The target is the bacterial HTH-type transcriptional regulator IscR.

Target sequence: MNVSTKGRYALRALTHLAESFLKNDNKPVSIKHISERENISNRYLENIFVTLRKASIIKSIKGEKGGFMLAKPPKDISVYDVLEAVEKGVSPSKCVMNVKMCGNAQKCGIRKVWVGLDKVISGYLKQTKLSEVAENHTPQK

Starting binder sequence: DPKEIYDMLVQMYEAIEKFLKMLLEDKIISEKTYKKIIKAVRKELIRFLKNDDMKKFLKEFEKFVQ

Backbone model:
């Protein structure tokens, strides 16, 4: 199971969009603003946001006060959704279910344990919404 | 070989714990959510270790995860 820098940075960046949705009338947020707050290069964030837009997690807004916003409410976007979008098809379930890694069929009992653990972890990540993540970063009054 | 299986379970637990700690450090999950997930993970592994061939590792595992 592997959370890349891309996955972690995507979640940190999306927290700013979730905060805007919840606390700032869903005003678009610029990549420059996020880059400065999170200390992530503009170029790296641009690449992440291309992926997130293709997955319909965010949308772009053109114009002087443009930027990015969530494509749907943060209560409807899970941590799992974000990680699946930005990871190269590698997920806990794919890593465990990879036939080459589990090519030793005589270890069938251990494979069932791995599948079960993946379901537990994925279940919790699917229940963890960006609205909750925003509260964790900024428990703003 | 039960020992090999046990060693694989320990490595799996360590990888999962490292993953969850990274999410916690980045504030992606709360400490409450972290504790819920790790408790569920421990429960699944303990359930497997209660099988006849694996029971001899149960006390060792419980000490390991304390």
């Amino acid at each position: 199971m592997n959370v890349s820098t891309k996955g972690r940075y995507a979640l940190r960046a999306l927290t700013h969009l979730a905060e805007s949705f919840l606390k700032n009338d869903n005003k678009p947020v610029s990549i420059k603003h996020i880059s400065e707050r999170e200390n992530i290069s503009n170029r790296y964030l641009e690449n992440i946001f291309v992926t997130l837009r293709k997955a319909s997690i965010i949308k772009s807004i053109k114009g002087e006060k443009g930027g990015f916003m969530l494509a749907k409410p943060p209560k409807d976007i899970s941590v799992y959704d974000v990680l699946e979008a930005v990871e190269k098809g590698v997920s806990p379930s794919k890593c465990v279910m990879n036939v080459k890694m589990c090519g030793n069929a005589q270890k069938c009992g251990i494979r069932k344990v791995w599948v079960g653990l993946d379901k537990v972890i994925s279940g919790y990540l699917k229940q963890t919404k960006l609205s909750e993540v925003a509260e964790n970063h900024t428990p703003q009054k | 070989d039960p020992k090999e299986i046990y060693d694989m379970l320990v490595q799996m637990y360590e990888a999962i714990e490292k993953f969850l700690k990274m999410l916690l450090e980045d504030k992606i999950i709360s400490e409450k959510t972290y504790k819920k997930i790790i408790k569920a993970v421990r429960k699944e592994l303990i359930r497997f270790l209660k099988n006849d061939d694996m029971k001899k590792f149960l006390k060792e595992f419980e000490k390991f995860v304390q």

All structures and outcomes here are computed rather than measured, with each effect judged by comparing predicted interfaces.

Round 1 makes the binder replacements F19Y, D26E, V41L and F48Y, and predicted binding is weaker. In the binder's first helix, F19 lies against the target's M1, V3 and L125. Tyrosine reaches target N2 but leaves L125. Its hydroxyl may suit this greasy patch less well, though the other replacements could share the cost.

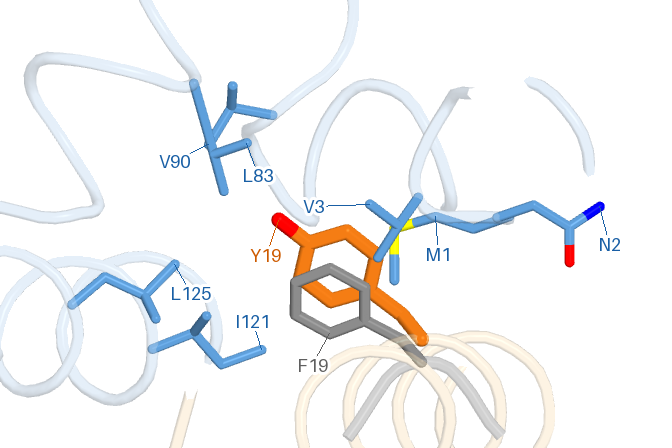
F19Y beside target M1, N2, V3 and L125, with the old side chain gray, the new one orange and target residues blue. Throughout, dashed lines are the polar contacts of just the one model drawn; only those that persist from model to model count as bonds in the text.

In round 2, M8R, L9A, E44Q and F48V are predicted to diminish binding. Binder positions 8 and 9 both give up target I110: the arginine turns to M101 and W114, while the small alanine only grazes W114. Binder Q44 also loses target V120. Thinner hydrophobic cover is a plausible cause.

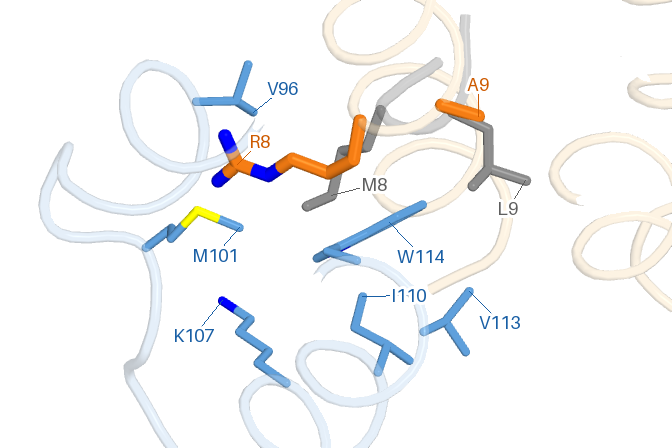
M8R and L9A near target M101, I110, V113 and W114.

With D26N, I28M, T33I and L45F in round 3, predicted affinity falls sharply. Binder N26 still meets target R8, but lacks a complementary charge and loses the backbone hydrogen bond to H137. In the binder's loop, M28 keeps target L11 and gains R8 while releasing V79 and V133. Together these changes probably loosen the turn between the helices.

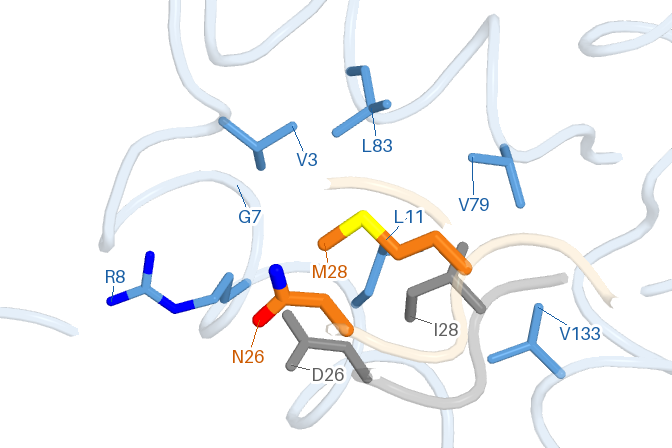
I28M and D26N with target R8, L11, V79 and V133.

Round 4 combines M12V, D26Q, I28V and I29N, and the predicted effect is negative. Both valines reach less of the target, with position 12 losing V113 and position 28 losing L11 and V79. A new hydrogen bond from binder N29 to target Y124 apparently does not compensate.

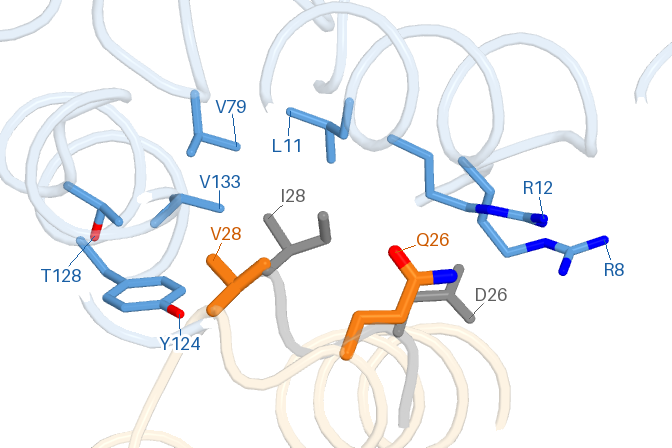
I28V and D26Q among target R8, L11, R12, V79 and V133.

The round 5 variant, with L23I, S30K, I37T and F48R, is inferior by the score. In the binder's second helix, R48 forms a hydrogen bond to the backbone of target K112 but leaves G109, where the aromatic ring rested. Binder T37 brings a hydroxyl against target I121 and Y124. Polar groups may be a poor exchange on these largely nonpolar surfaces.

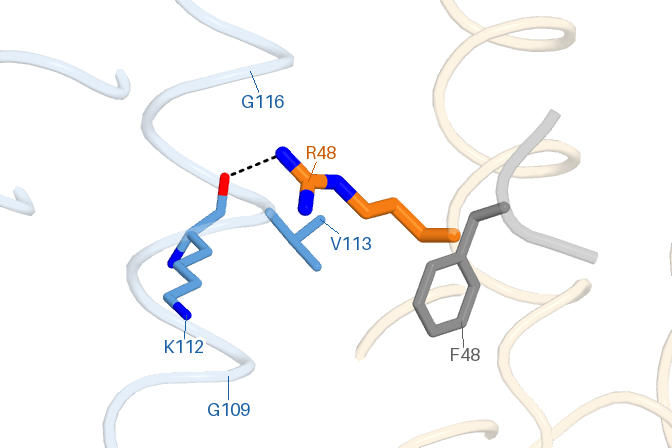
F48R beside target G109, K112 and V113.

Round 6 introduces F19L, D26F, K27S and A40G, and predicted binding is much weaker. The binder cannot be placed reliably, so its new contacts are unknown. The replacements remove the ring that met target M1, V3 and L125 and the acid beside target R8, and glycine may also destabilize the second helix.

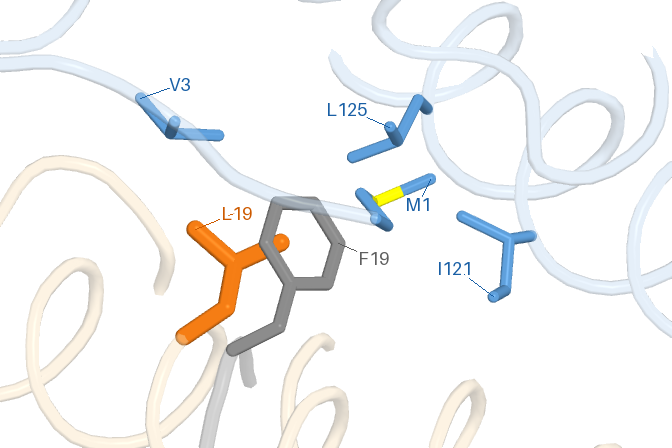
F19L with target M1, V3, I121 and L125.

For M12Y, I16F, I28V and V41I in round 7, the predicted effect is strongly negative. Binder Y12 spreads across target M1, P92, W114, L117 and I121, but its neighbors lose ground: position 16 leaves target L117, and F19 leaves M1 and L125. The added rings may crowd the first helix, offsetting their own contacts.

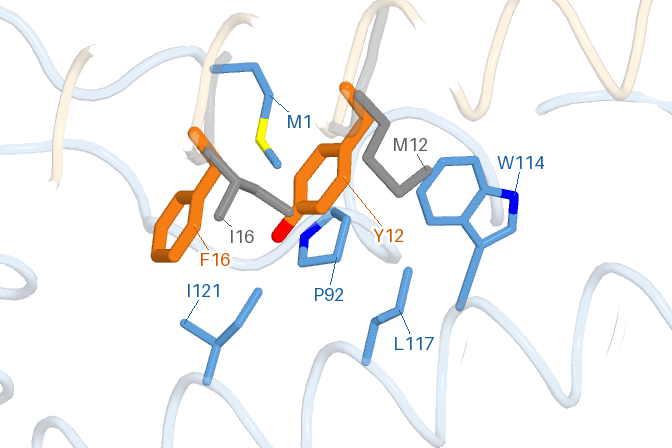
M12Y and I16F near target M1, W114, L117 and I121, with the old binder laid onto the new pose.

Round 8 tries M8W, M12F, K27L and S30Q, and predicted affinity falls. Binder M12 had rested on target V113 and W114, whereas phenylalanine merely brushes V96. Binder W8 adds target M101, and the loop gains hydrogen bonds to N136, without rescuing the variant. A flexible methionine may fit position 12 better than a rigid ring.

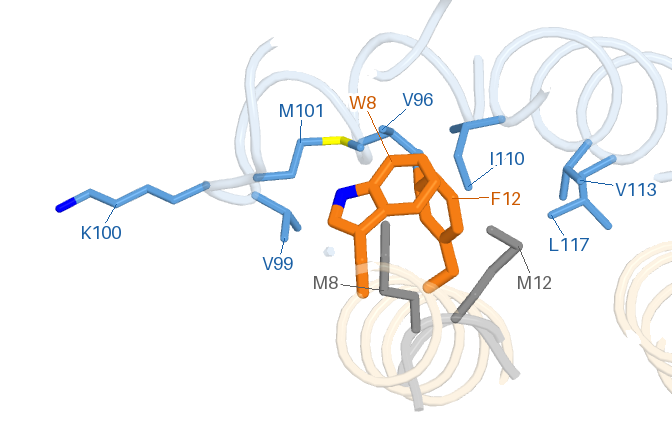
M8W and M12F among target V96, M101, I110 and V113.

In round 9, K27S, I28F, S30T and T33N are predicted to diminish binding. Binder F28 settles against target L11, R12 and V133, but S27 largely surrenders the lysine's contacts with N136 and H137. Positions 30 and 33 lose their faint hold on the target, so the ring's own effect is unclear.

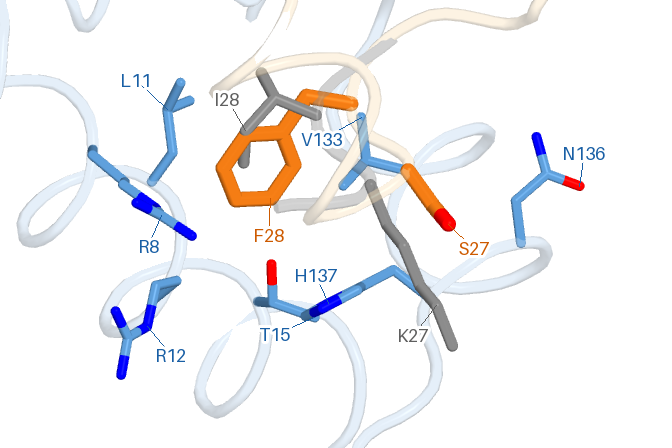
I28F and K27S beside target L11, R12, V133, N136 and H137.

Round 10 joins I28F to V41L, L45I and F48Y, giving weaker predicted binding. Binder F28 lies broadly across target R8, L11, R12, V133 and H137. However, I45 scarcely reaches target L117, which leucine had covered. Branching closer to the backbone may be costly there.

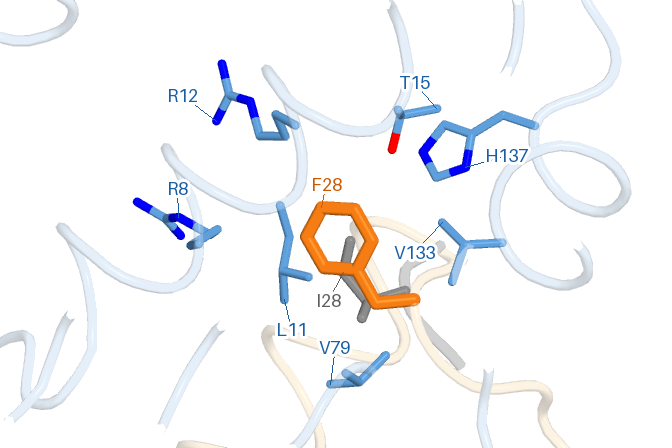
I28F among target R8, L11, R12, V133 and H137.

With L9T, M22Q, I37M and L45R in round 11, predicted affinity falls steeply. Binder M37 keeps target Y124 and T9 forms a hydrogen bond to W114, but R45 abandons L117 and the binder shifts on the target. Exchanging leucines for polar side chains probably disrupts its hydrophobic face. The starting binder remains the best design so far.

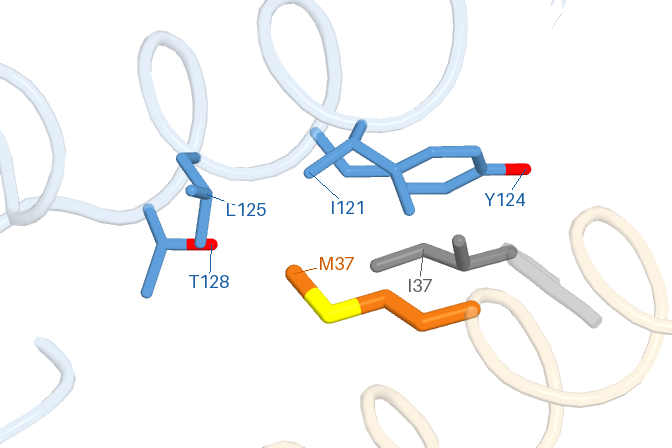
I37M near target I121, Y124, L125 and T128.

Round 12 brings M8I, D26E, K27R and I28F, which are predicted to boost binding. The longer binder E26 retains target R8 and the backbone hydrogen bond to H137 while adding a salt bridge to R12. Binder F28 trades target V79 and V133 for R8 and R12, keeping L11. Binder I8 stays on target I110, and R27 makes only light contacts. An acid and a ring plausibly complement the target's arginines, pairing with their charged tips and covering their hydrocarbon stems. Each appeared separately in losing variants, however, and neither can take sole credit. All four replacements are carried forward.

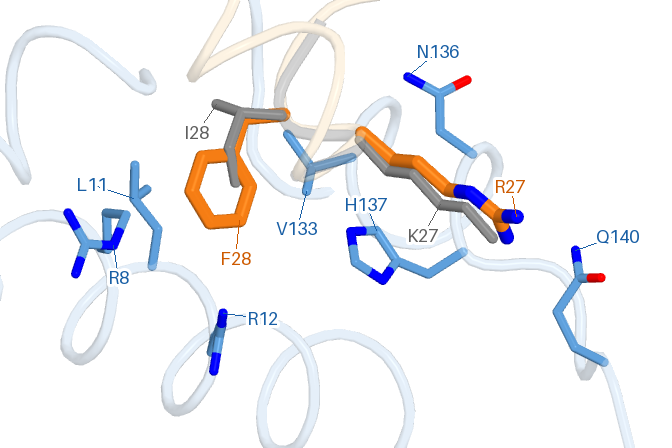
I28F and K27R with target R8, L11, R12, N136 and H137.

Round 13 applies L9Y, E26S, A40L and F48Y to this new design, and the result is far inferior by the score. Binder S26 loses both the salt bridge to target R12 and the backbone bond to H137, and hardly reaches R8. That loss seems to outweigh the new packing of binder L40 against target V120 and Y124, and the hydrogen bond from Y48 to the target's K112 backbone.

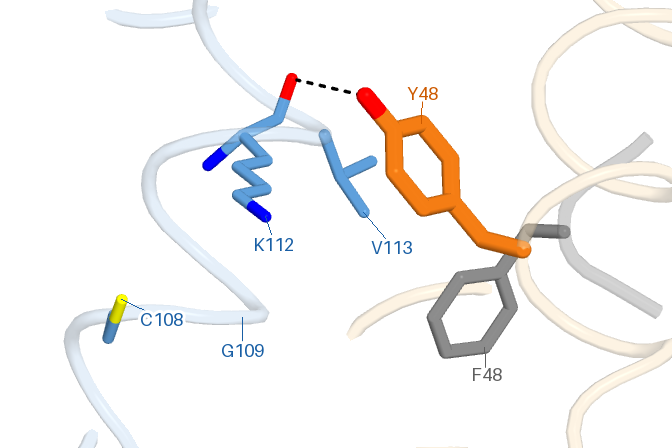
F48Y beside target G109, K112 and V113.

In round 14, I5T, A15S, F19Y and K35D leave predicted binding about the same. Binder Y19 exchanges target L83 and L125 for N2 and P92, while T5 adds a hydrogen bond to Q106. Binder S15 eases away from target M1, and position 35 stays off the interface. Gains and losses may cancel, and none of these replacements is kept.

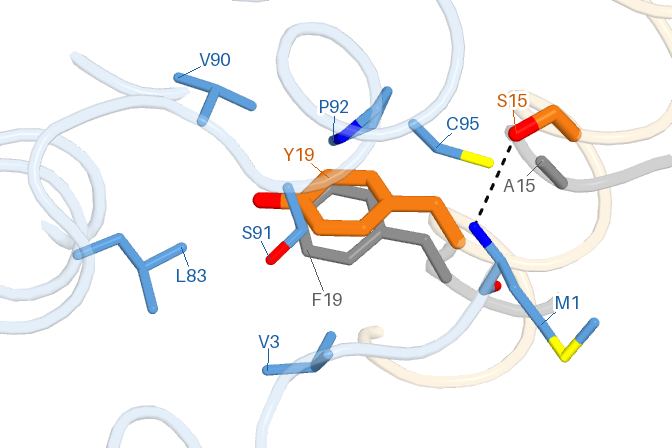
F19Y and A15S near target M1, V3, L83 and P92.

Round 15 tests I8L, L23F, F28I and E44P, with a negative predicted effect. Binder F23 reaches target V3, V79, L83 and L125, but I28 relinquishes R8 and R12, and L8 leaves I110. Binder P44 loses target V120 and, lacking a backbone amide hydrogen, may strain the second helix.

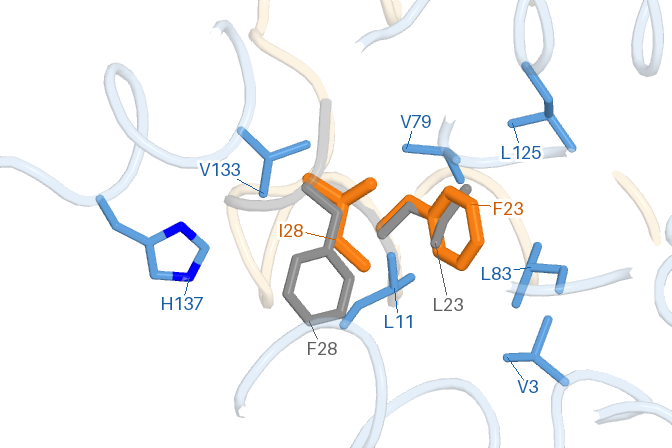
F28I and L23F among target V3, L11, V79, L83 and L125.

After L23Y, R27Q, V41Y and F48V in round 16, predicted binding is far weaker. Binder Q27 gains hydrogen bonds to target T138, and Y23 moves from L125 to L11 and L83. Meanwhile binder F19 loses target L83, and I16 loses L117, which Y41 touches. The bulky tyrosines may be displacing their neighbors.

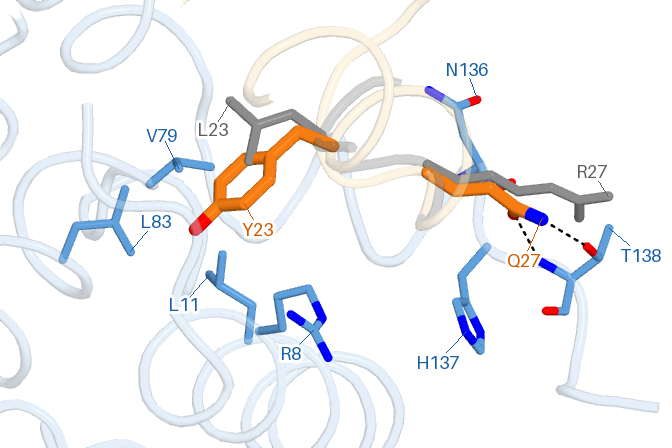
R27Q and L23Y with target L11, L83 and T138.

Round 17 makes R27H, F28N, I37R and V41M, which are predicted to diminish binding greatly. No dependable arrangement of the complex emerges, so new contacts cannot explain the result. The variant does put polar groups in place of the ring on target R8, L11 and R12 and the isoleucine on target Y124.

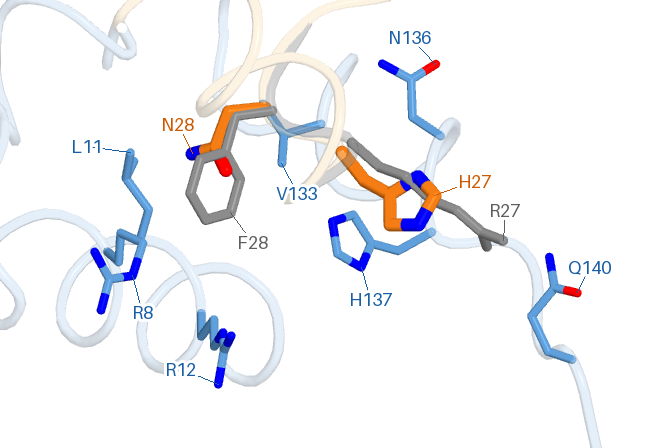
F28N and R27H near target R8, L11, R12 and H137, with the variant laid onto the earlier design's pose.

With A15S, K36E, E44V and F48Y in round 18, predicted affinity rises. Binder V44 sits against target G116 and L117, where glutamate had met L117 and V120, and Y48 covers G109 as well as V113. Binder E36 keeps target Y124, while S15 only skims M1 and I8 loses I110. Removing a charge from beside target L117 may help, but no replacement is tested alone, and F48Y also appeared in losing variants. All four are retained.

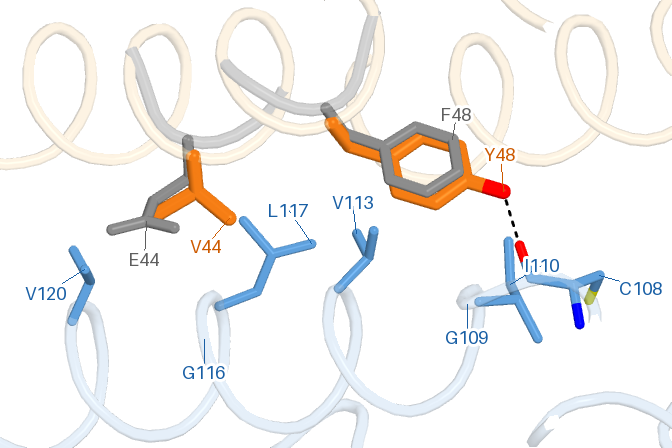
E44V and F48Y beside target G109, V113, G116, L117 and V120.

The best design overall is that of round 18, carrying M8I, A15S, D26E, K27R, I28F, K36E, E44V and F48Y. Its predicted binding is stronger than the starting binder's, and its interface is modelled with confidence.

Final sequence: DPKEIYDILVQMYESIEKFLKMLLEERFISEKTYKEIIKAVRKVLIRYLKNDDMKKFLKEFEKFVQ

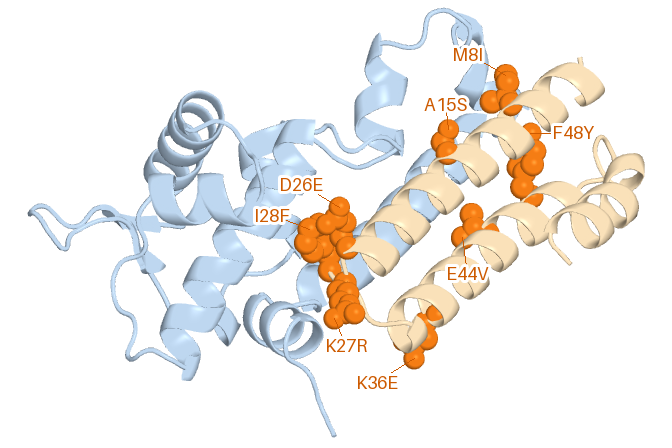
The final complex, with the target pale blue, the binder pale orange and side chains that differ from the start as orange spheres.

The predictions favor a binder that lays a continuous hydrophobic face along the target helix running from I110 to L125. Medium-sized nonpolar side chains supply most of it: binder L9 and M12 on target V113 and W114, binder I16, V41 and L45 around target L117 and I121, and binder I37 on target Y124. Valine at binder position 44 and an aromatic ring at 48 extend this face, while phenylalanine at 19 covers target M1, V3, L83 and L125. Near the binder's loop, the favored pairing is glutamate at 26, forming salt bridges with target R8 and R12, and phenylalanine at 28, resting on those arginines and L11.

Because replacements always came in groups, the cautions are inferences. The predictions disfavor variants that remove the acid at binder position 26, shrink 28 or make it polar, put small or polar residues at 9, or place a charge at 45. They also disfavor large rings at 12, 16, 23 and 41, and glycine or proline within the second helix. Extra hydrogen bonds at the rim do not appear to repay lost hydrophobic packing.